# Fitting a minibinder to the helical face of a HEPN domain

The site on this Actinomycetes HEPN domain-containing protein posed a problem of mixed chemistry. Its helices displayed aromatic and aliphatic side chains among glutamates, arginines and glutamines. A binder had to cover the greasy surface while leaving the polar groups either a partner or access to water.

Target sequence: MTRRAARFVDRRSTIRKQLAEIDSIILLAGETDELVARGYLEQFAVVRLSGFIESSVGHMVHGYLEENAAYRVRSFGKRQTERLPSMSPENLEQLVSSFDSDWAATLTEYLARDENRQTLSNLIGARHALAHGSATNVSGSLLRQYHRVAESIVQLLEDMFLPLKKA

Starting minibinder, 79 residues: MSLEEKGIEIVESKSPKEVYKEFKRFVKEILKKNPHNPVTDALVSLLRSFRDILKSGDFDELDIYLFIQLFEVFIKKIR

In silico complex, binder last:
């Protein structure tokens, strides 16, 4: 395994650890019968899922720059992406298109399937609503939809930014 | 006051690491009295998640606020 591939495996592992933590929260919510505690677990899972997408994109962009950019370009690029916006479908498409138009087309095709665009938009909106103190009820089925979209989006982008096979 | 503003207020009064150490101490005492209880297992899982979040650095004040509220609810269920 090349050093590049090993560093990509390490970043992918970090991303999977974060997702596993969220899996544990979601599982606990499903096992919690008391409504107040369950409600907080579901709200926390929404916040963690939204943050997971942002953090994962940060890992992917930084990993890509580390392996493909000259030192000063890498330093500049990392600084420019140090604070990412919320990963709404539009913000994510804009970011990906700044790297590669074919990657952006692939992302847009994914978002067009299975209500993925709306599901991602709703997750980001739910996180914003919680931040402003608005009560948001999140059913177990809706939370699983958010988890599915978060996991599949990150997997799709990992194959673009952190490929384990030679480009 | 928004939940994010509430989280900022908490973090300004105590660091997240101090909050973690306080909750860890509570969980240790609870485990002495109630080992292998579903609620105590949940607290251990939540404490582990908090530790890992702090180590990663991928968190904000909203995360901290919600975590504290969640932990207090579970502690209240025990006593």
């Amino acid at each position: 395994m090349t050093r590049r591939a090993a560093r990509f495996v390490d970043r992918r592992s970090t991303i999977r650890k974060q997702l596993a933590e969220i899996d544990s929260i979601i599982l606990l919510a499903g096992e919690t019968d008391e409504l107040v505690a369950r409600g907080y677990l579901e709200q926390f899972a929404v916040v963690r899922l939204s943050g997971f997408i942002e953090s994962s994109v940060g890992h992917m962009v930084h990993g890509y720059l580390e392996e493909n950019a000259a030192y000063r370009v890498r330093s500049f690029g990392k600084r420019q992406t140090e604070r990412l916006p919320s990963m709404s479908p539009e913000n994510l498409e804009q970011l990906v298109s700044s790297f590669d138009s074919d990657w952006a087309a692939t992302l847009t095709e994914y978002l067009a399937r299975d209500e993925n665009r709306q599901t991602l938009s709703n997750l980001i909106g739910a996180r914003h609503a919680l931040a402003h103190g608005s009560a948001t009820n999140v059913s177990g089925s809706l939370l699983r939809q958010y988890h599915r979209v978060a996991e599949s989006i990150v997997q799709l982008l990992e194959d673009m930014f952190l490929p384990l096979k030679k480009a | 006051m928004s939940l994010e503003e509430k989280g900022i207020e908490i973090v300004e009064s105590k660091s997240p690491k101090e909050v973690y150490k306080e909750f860890k101490r509570f969980v240790k005492e609870i485990l002495k009295k109630n080992p292998h209880n579903p609620v105590t297992d949940a607290l251990v899982s939540l404490l582990r998640s908090f530790r890992d979040i702090l180590k990663s650095g991928d968190f904000d004040e909203l995360d901290i606020y919600l975590f504290i509220q969640l932990f207090e609810v579970f502690i209240k269920k025990i006593r």

All structures and binding outcomes here came from computed models of the complex, and none was measured. Every change was made in the binder, and each round was built on and compared with the running best.

## Helix 4, the acidic loop and the N-terminus

Round 1 tried S2N/V73P. S2 had rested against target H132, and V73, in helix 4, against target A37 and Y40. With these changes engineered in, the binder was predicted to be a looser partner, and both were dropped. The variant could not be placed reliably on the target. Proline lacks the amide hydrogen that a helix needs, making V73P the likelier culprit, though it was not tested alone.

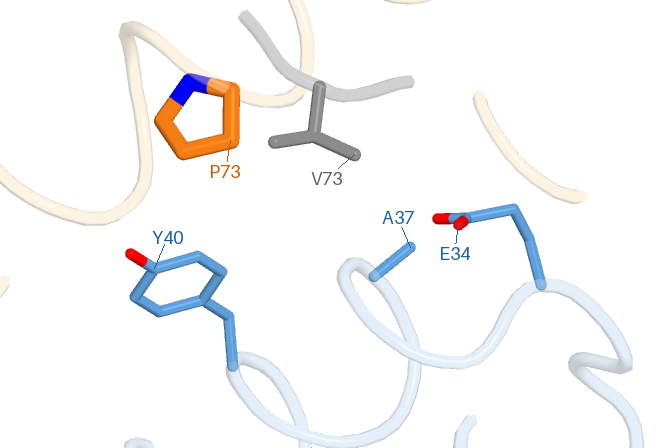
V73P beside target E34, A37 and Y40, with the old side chain gray, the new one orange and target residues blue. Here and below, any dashes link polar atoms that lie close in one sampled model; the discussion ignores those that don't recur across predictions.

Round 2 combined D60N/L66I. D60, in the loop before helix 4, had formed a salt bridge with target R127, while L66 had lain on target F44 and V47. Given this pair, the model expected diminished binding, so the starting design stayed. No dependable pose emerged. Either losing the charge or putting a β-branched side chain in the helix could have been responsible.

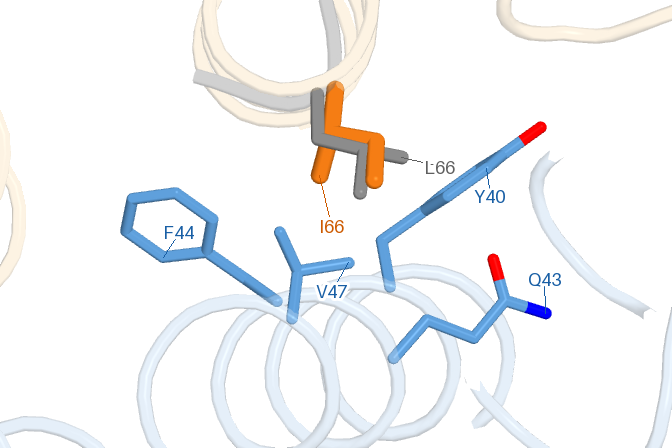
L66I with target Y40, Q43, F44 and V47.

Round 3 introduced S49R/D58T/D63V. S49 had grazed target E21, D58 had hydrogen-bonded to target S55 and made a backbone hydrogen bond with target R48, and D63 had formed a salt bridge with that same arginine. My read of the prediction was a probable loss in affinity, and nothing was kept. The binding geometry was uncertain, but removing both carboxylates near an arginine plausibly spoiled the charge match.

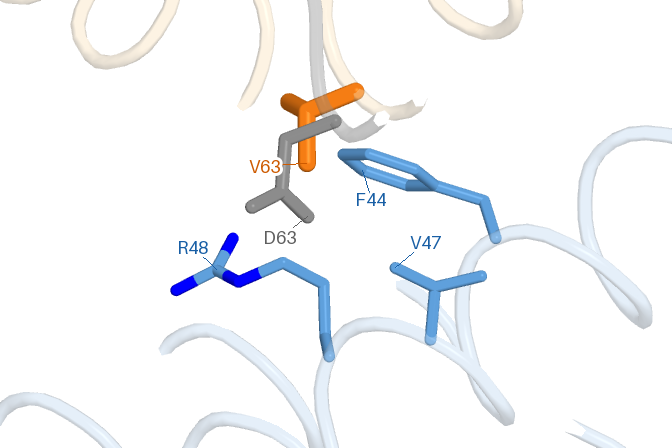
D63V with target F44, V47 and R48.

Round 4 tested L3P/F74V. L3, in helix 1, had shared a backbone-to-backbone hydrogen bond with target A131, and F74, in helix 4, had covered target A37 and L41. The target was predicted to find this variant a looser partner, and it was set aside. Without a trustworthy pose, I could only infer that proline disturbed the backbone or that valine left a hydrophobic gap.

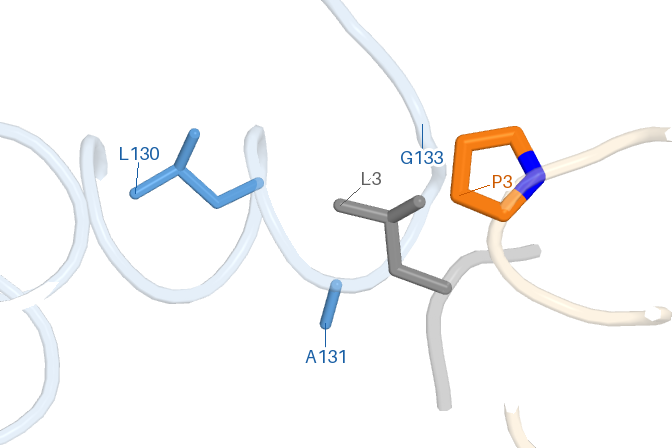
L3P near target L130, A131 and G133, with the variant laid onto the earlier design's pose.

Round 5 made the single change L66Y, at the helix 4 leucine that had touched target F44 and V47. Given tyrosine there, the model expected greatly improved binding, and this became the running best. Y66 kept those contacts, extended to target Y40 and Q43, and hydrogen-bonded to the glutamine. The ring probably covered more of the aromatic patch while its hydroxyl suited the polar edge, a combination that neither leucine nor isoleucine offered.

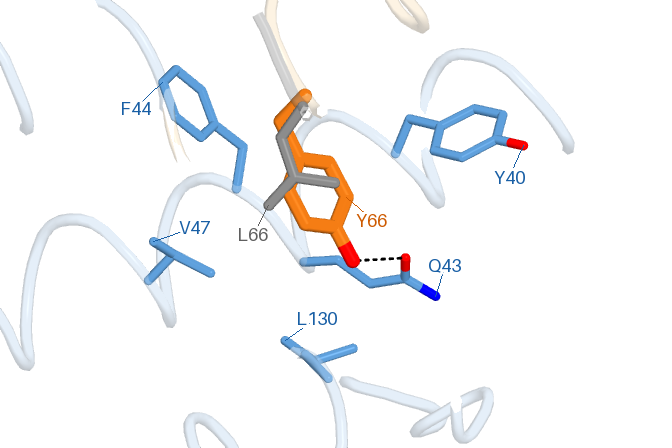
L66Y among target Y40, Q43, F44, V47 and L130.

## Helix 3 and its neighbours

Round 6 tried V39Y, at a helix 3 position with no lasting target contact. I read the prediction as probably no real difference in affinity, and V39 stayed. The tyrosine only brushed target E34, apparently burying too little to matter. Elsewhere, L3 gained a backbone hydrogen bond with target A131 and contact with target G133, and D58 met target Q18, all without evident benefit.

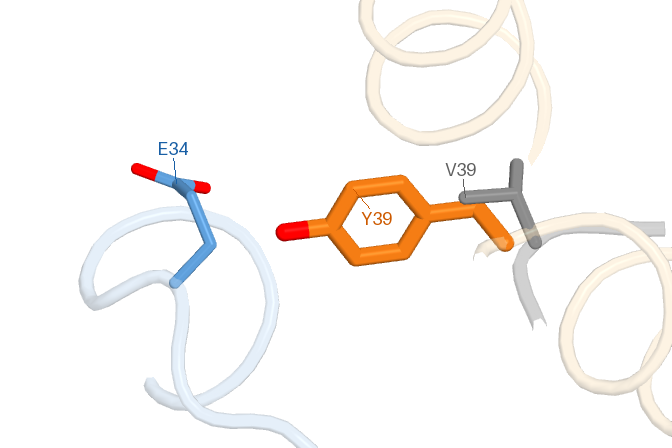
V39Y beside target E34.

Round 7 paired S49I/F67L. In the running best, S49 of helix 3 had scarcely reached target I25, and F67 of helix 4 had leaned on target F44. With both changes built in, the binder was predicted to be a tighter partner, and they were carried forward. I49 settled against target S24 and I25, while L67 still met target F44. I53 also gained contact with that ring, and the L3 contacts of round 6 reappeared. Replacing a small polar group with a hydrophobic one beside target I25 seemed a good explanation, but the two changes were never separated.

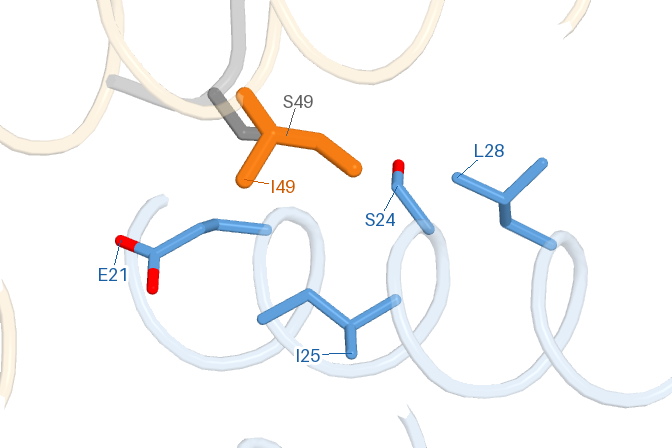
S49I with target E21, S24, I25 and L28.

Round 8 tested D52S, at a helix 3 aspartate that by then had no consistent target partner. Given serine, the model expected essentially unaltered binding, so the running best stood. S52 made only glancing contact with target E21. Removing a negative charge near that glutamate was apparently insufficient by itself.

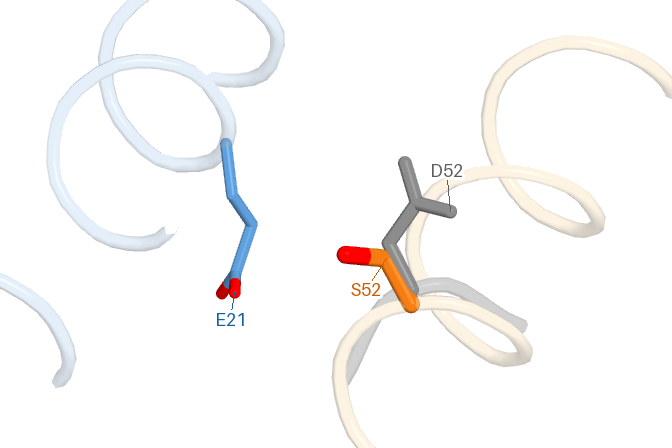
D52S beside target E21.

Round 9 brought together S45R/D52S/I53V, all in helix 3. S45 had touched target L28, D52 had lacked a steady contact, and I53 had lain against target E21, F44 and R48. My read of the model was a probable gain in affinity, and this variant became the running best.

R45 stayed on target L28 and added a salt bridge to target E31. S52 now hydrogen-bonded to target E21, while V53 retained only target R48. Some packing was lost elsewhere, between D63 and target R48, F74 and target T32, and K77 and target E34. The new polar pairs probably outweighed these losses, and the smaller valine may have let S52 approach more closely, although no single change could be credited.

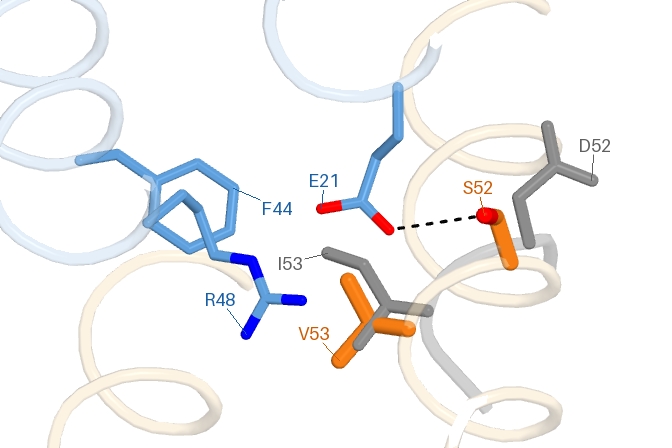
I53V and D52S with target E21, F44 and R48.

## The hydrophobic patch and its acidic rim

Round 10 tried V39Y/R48D/L70I. Neither V39 nor the binder's own R48 had steadily engaged the target, whereas L70, in helix 4, had sat on target Y40, L41 and F44. The target was predicted to find this a practically unchanged partner, and the changes were not kept. I70 touched the same residues, D48 remained unengaged, and Y39 lay against target E34 and hydrogen-bonded to its backbone. Among other shifts, F74 exchanged target L41 for target T32. Contacts seemed to have been redistributed with little net effect.

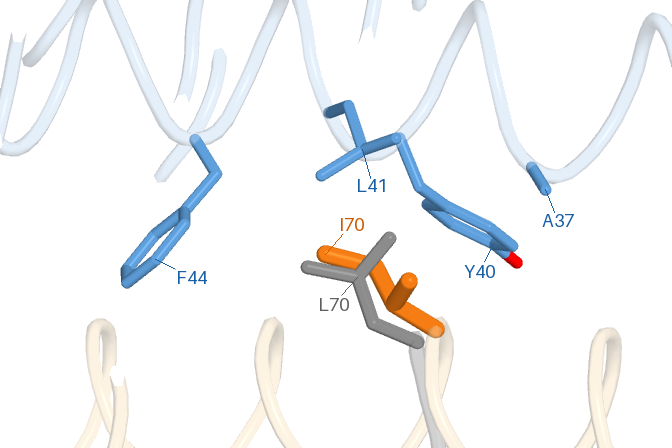
L70I with target A37, Y40, L41 and F44.

Round 11 tested V39Y/L70I/K77R. V39 and L70 began as in the previous round, and K77, late in helix 4, had just skimmed target E34. Given this set, the model expected much the same binding, and the running best was retained. R77 formed a salt bridge with target E34, Y39 also touched that glutamate, and I70 kept the leucine's partners. However, L46 lost target L28 and F74 lost target L41, alongside small packing gains elsewhere. The losses may have offset the bridge, or pairing with this loop residue may have been worth little.

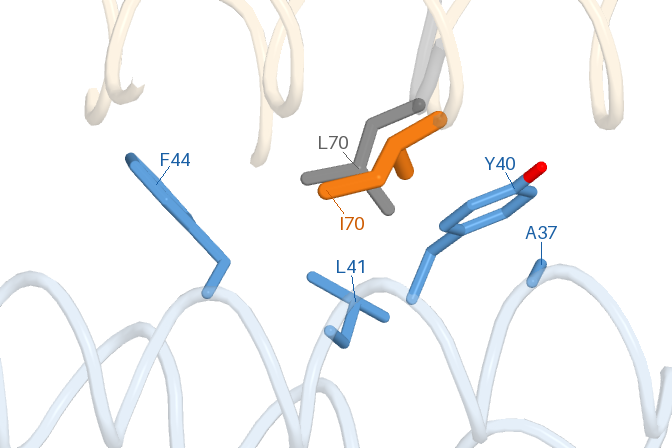
L70I against target A37, Y40, L41 and F44.

Round 12 made the change R45Y, where arginine had lain on target L28 and paired with target E31. I read the prediction as a probable loss in affinity, and R45 stayed. Y45 touched target S24 and L28, but the salt bridge was gone. This suggested that charge pairing mattered more here than added aromatic surface, since arginine could serve the leucine with its aliphatic stem and the glutamate with its tip.

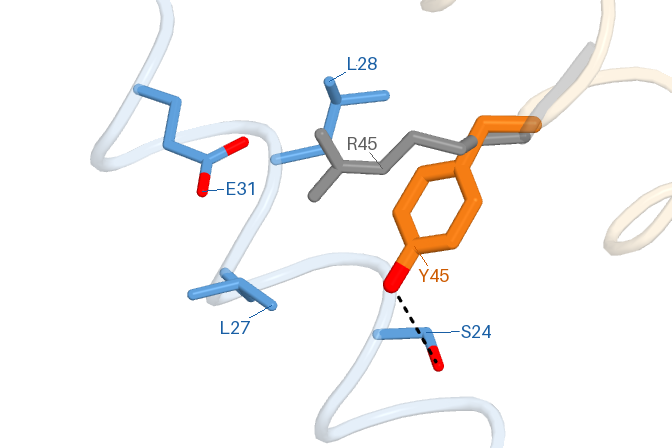
R45Y with target S24, L27, L28 and E31.

## The connecting loop and the chain ends

Round 13 tried F59Y, at a loop residue that had only lightly touched target R48. With the hydroxyl added, the binder was predicted to be about as tight a partner as before, and F59 was retained. Y59 remained marginal, which probably explained the result. Elsewhere, D58 met target Q18 and F74 met target T32, while D41 came near the like charge of target E31.

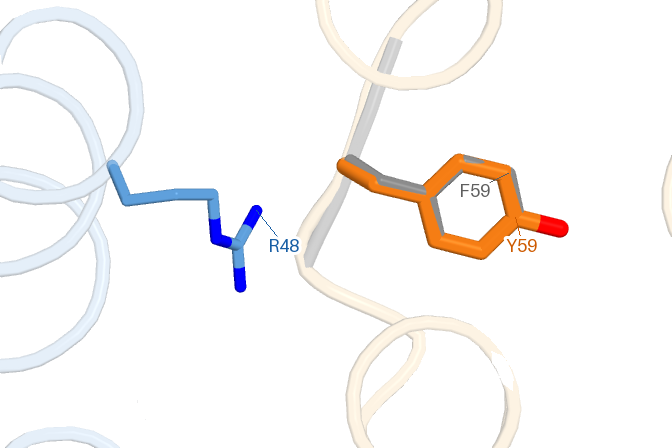
F59Y beside target R48.

Round 14 tested L3N, at a helix 1 position that had no persistent target contact in the running best. Given asparagine, the model expected roughly unaltered binding, and the change was dropped. N3 found no partner either, although L62 picked up target L130. The side chain probably lay too far away to contribute.

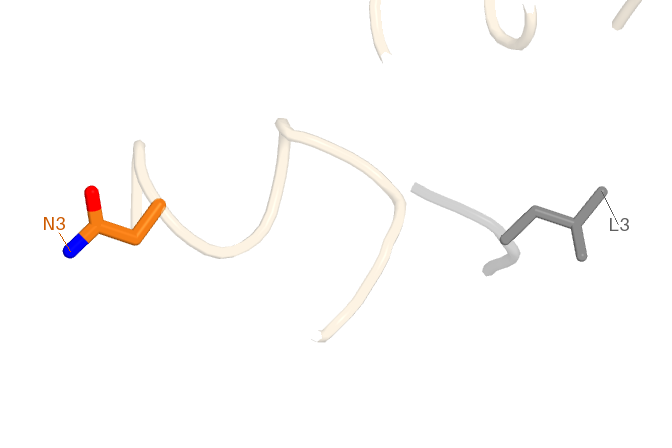
L3N, with the old binder laid onto the new pose and no target residue near enough to draw.

Round 15 combined L3N/I78V, at opposite ends of the binder, where neither residue had held a target contact. My read of the prediction was probably no real difference in affinity, and neither change was kept. N3 and V78 were likewise unengaged, consistent with both lying outside the interface.

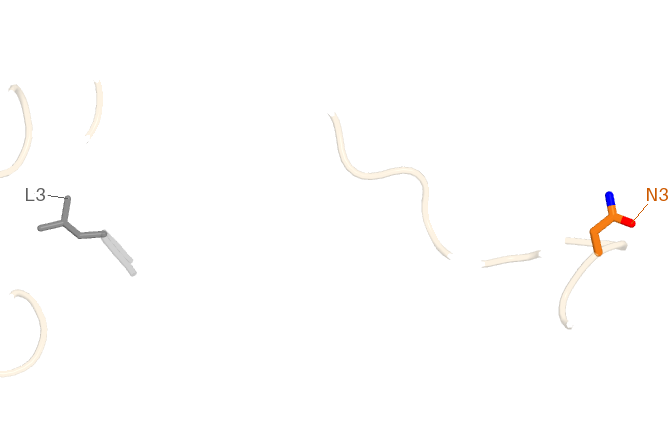
L3N, shown with the old binder overlaid on the new pose and no target residue within drawing range.

## The interface as a whole

The overall best was the round 9 design, which carried S45R/S49I/D52S/I53V/L66Y/F67L. Its interface was modelled with confidence, and it was predicted to bind far better than the start.

Final sequence: MSLEEKGIEIVESKSPKEVYKEFKRFVKEILKKNPHNPVTDALVRLLRIFRSVLKSGDFDELDIYYLIQLFEVFIKKIR

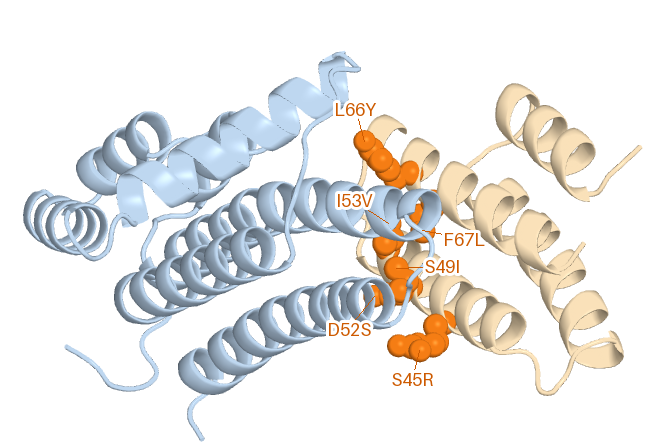
The whole final complex, with the target pale blue, the binder pale orange and side chains that differ from the start as orange spheres.

The predictions favored a hydrophobic helix 4 face over target A37, Y40, L41, F44 and V47. Tyrosine at binder position 66 gave the clearest single gain, combining ring packing with a hydrogen bond to target Q43. Binder L62, L67, L70, V73 and F74 completed that face, and isoleucine appeared tolerable at 70.

On helix 3, they favored hydrophobic L46 and I49 against target L28 and I25, and arginine at 45 for target E31. Serine at 52 paired with target E21 when R45 and V53 accompanied it. In and just after the loop, the favored design kept its aspartates: D58 for target Q18 and R48, D60 for target R127, and D63 for target R48.

The predictions disfavored tyrosine in place of R45. They also disfavored variants that put proline in a helix, removed those aspartates, or carried L66I or F74V, although that evidence came only from combined changes. Reaching for target E34, or varying binder positions 3, 59 and 78 without proline, brought no predicted benefit.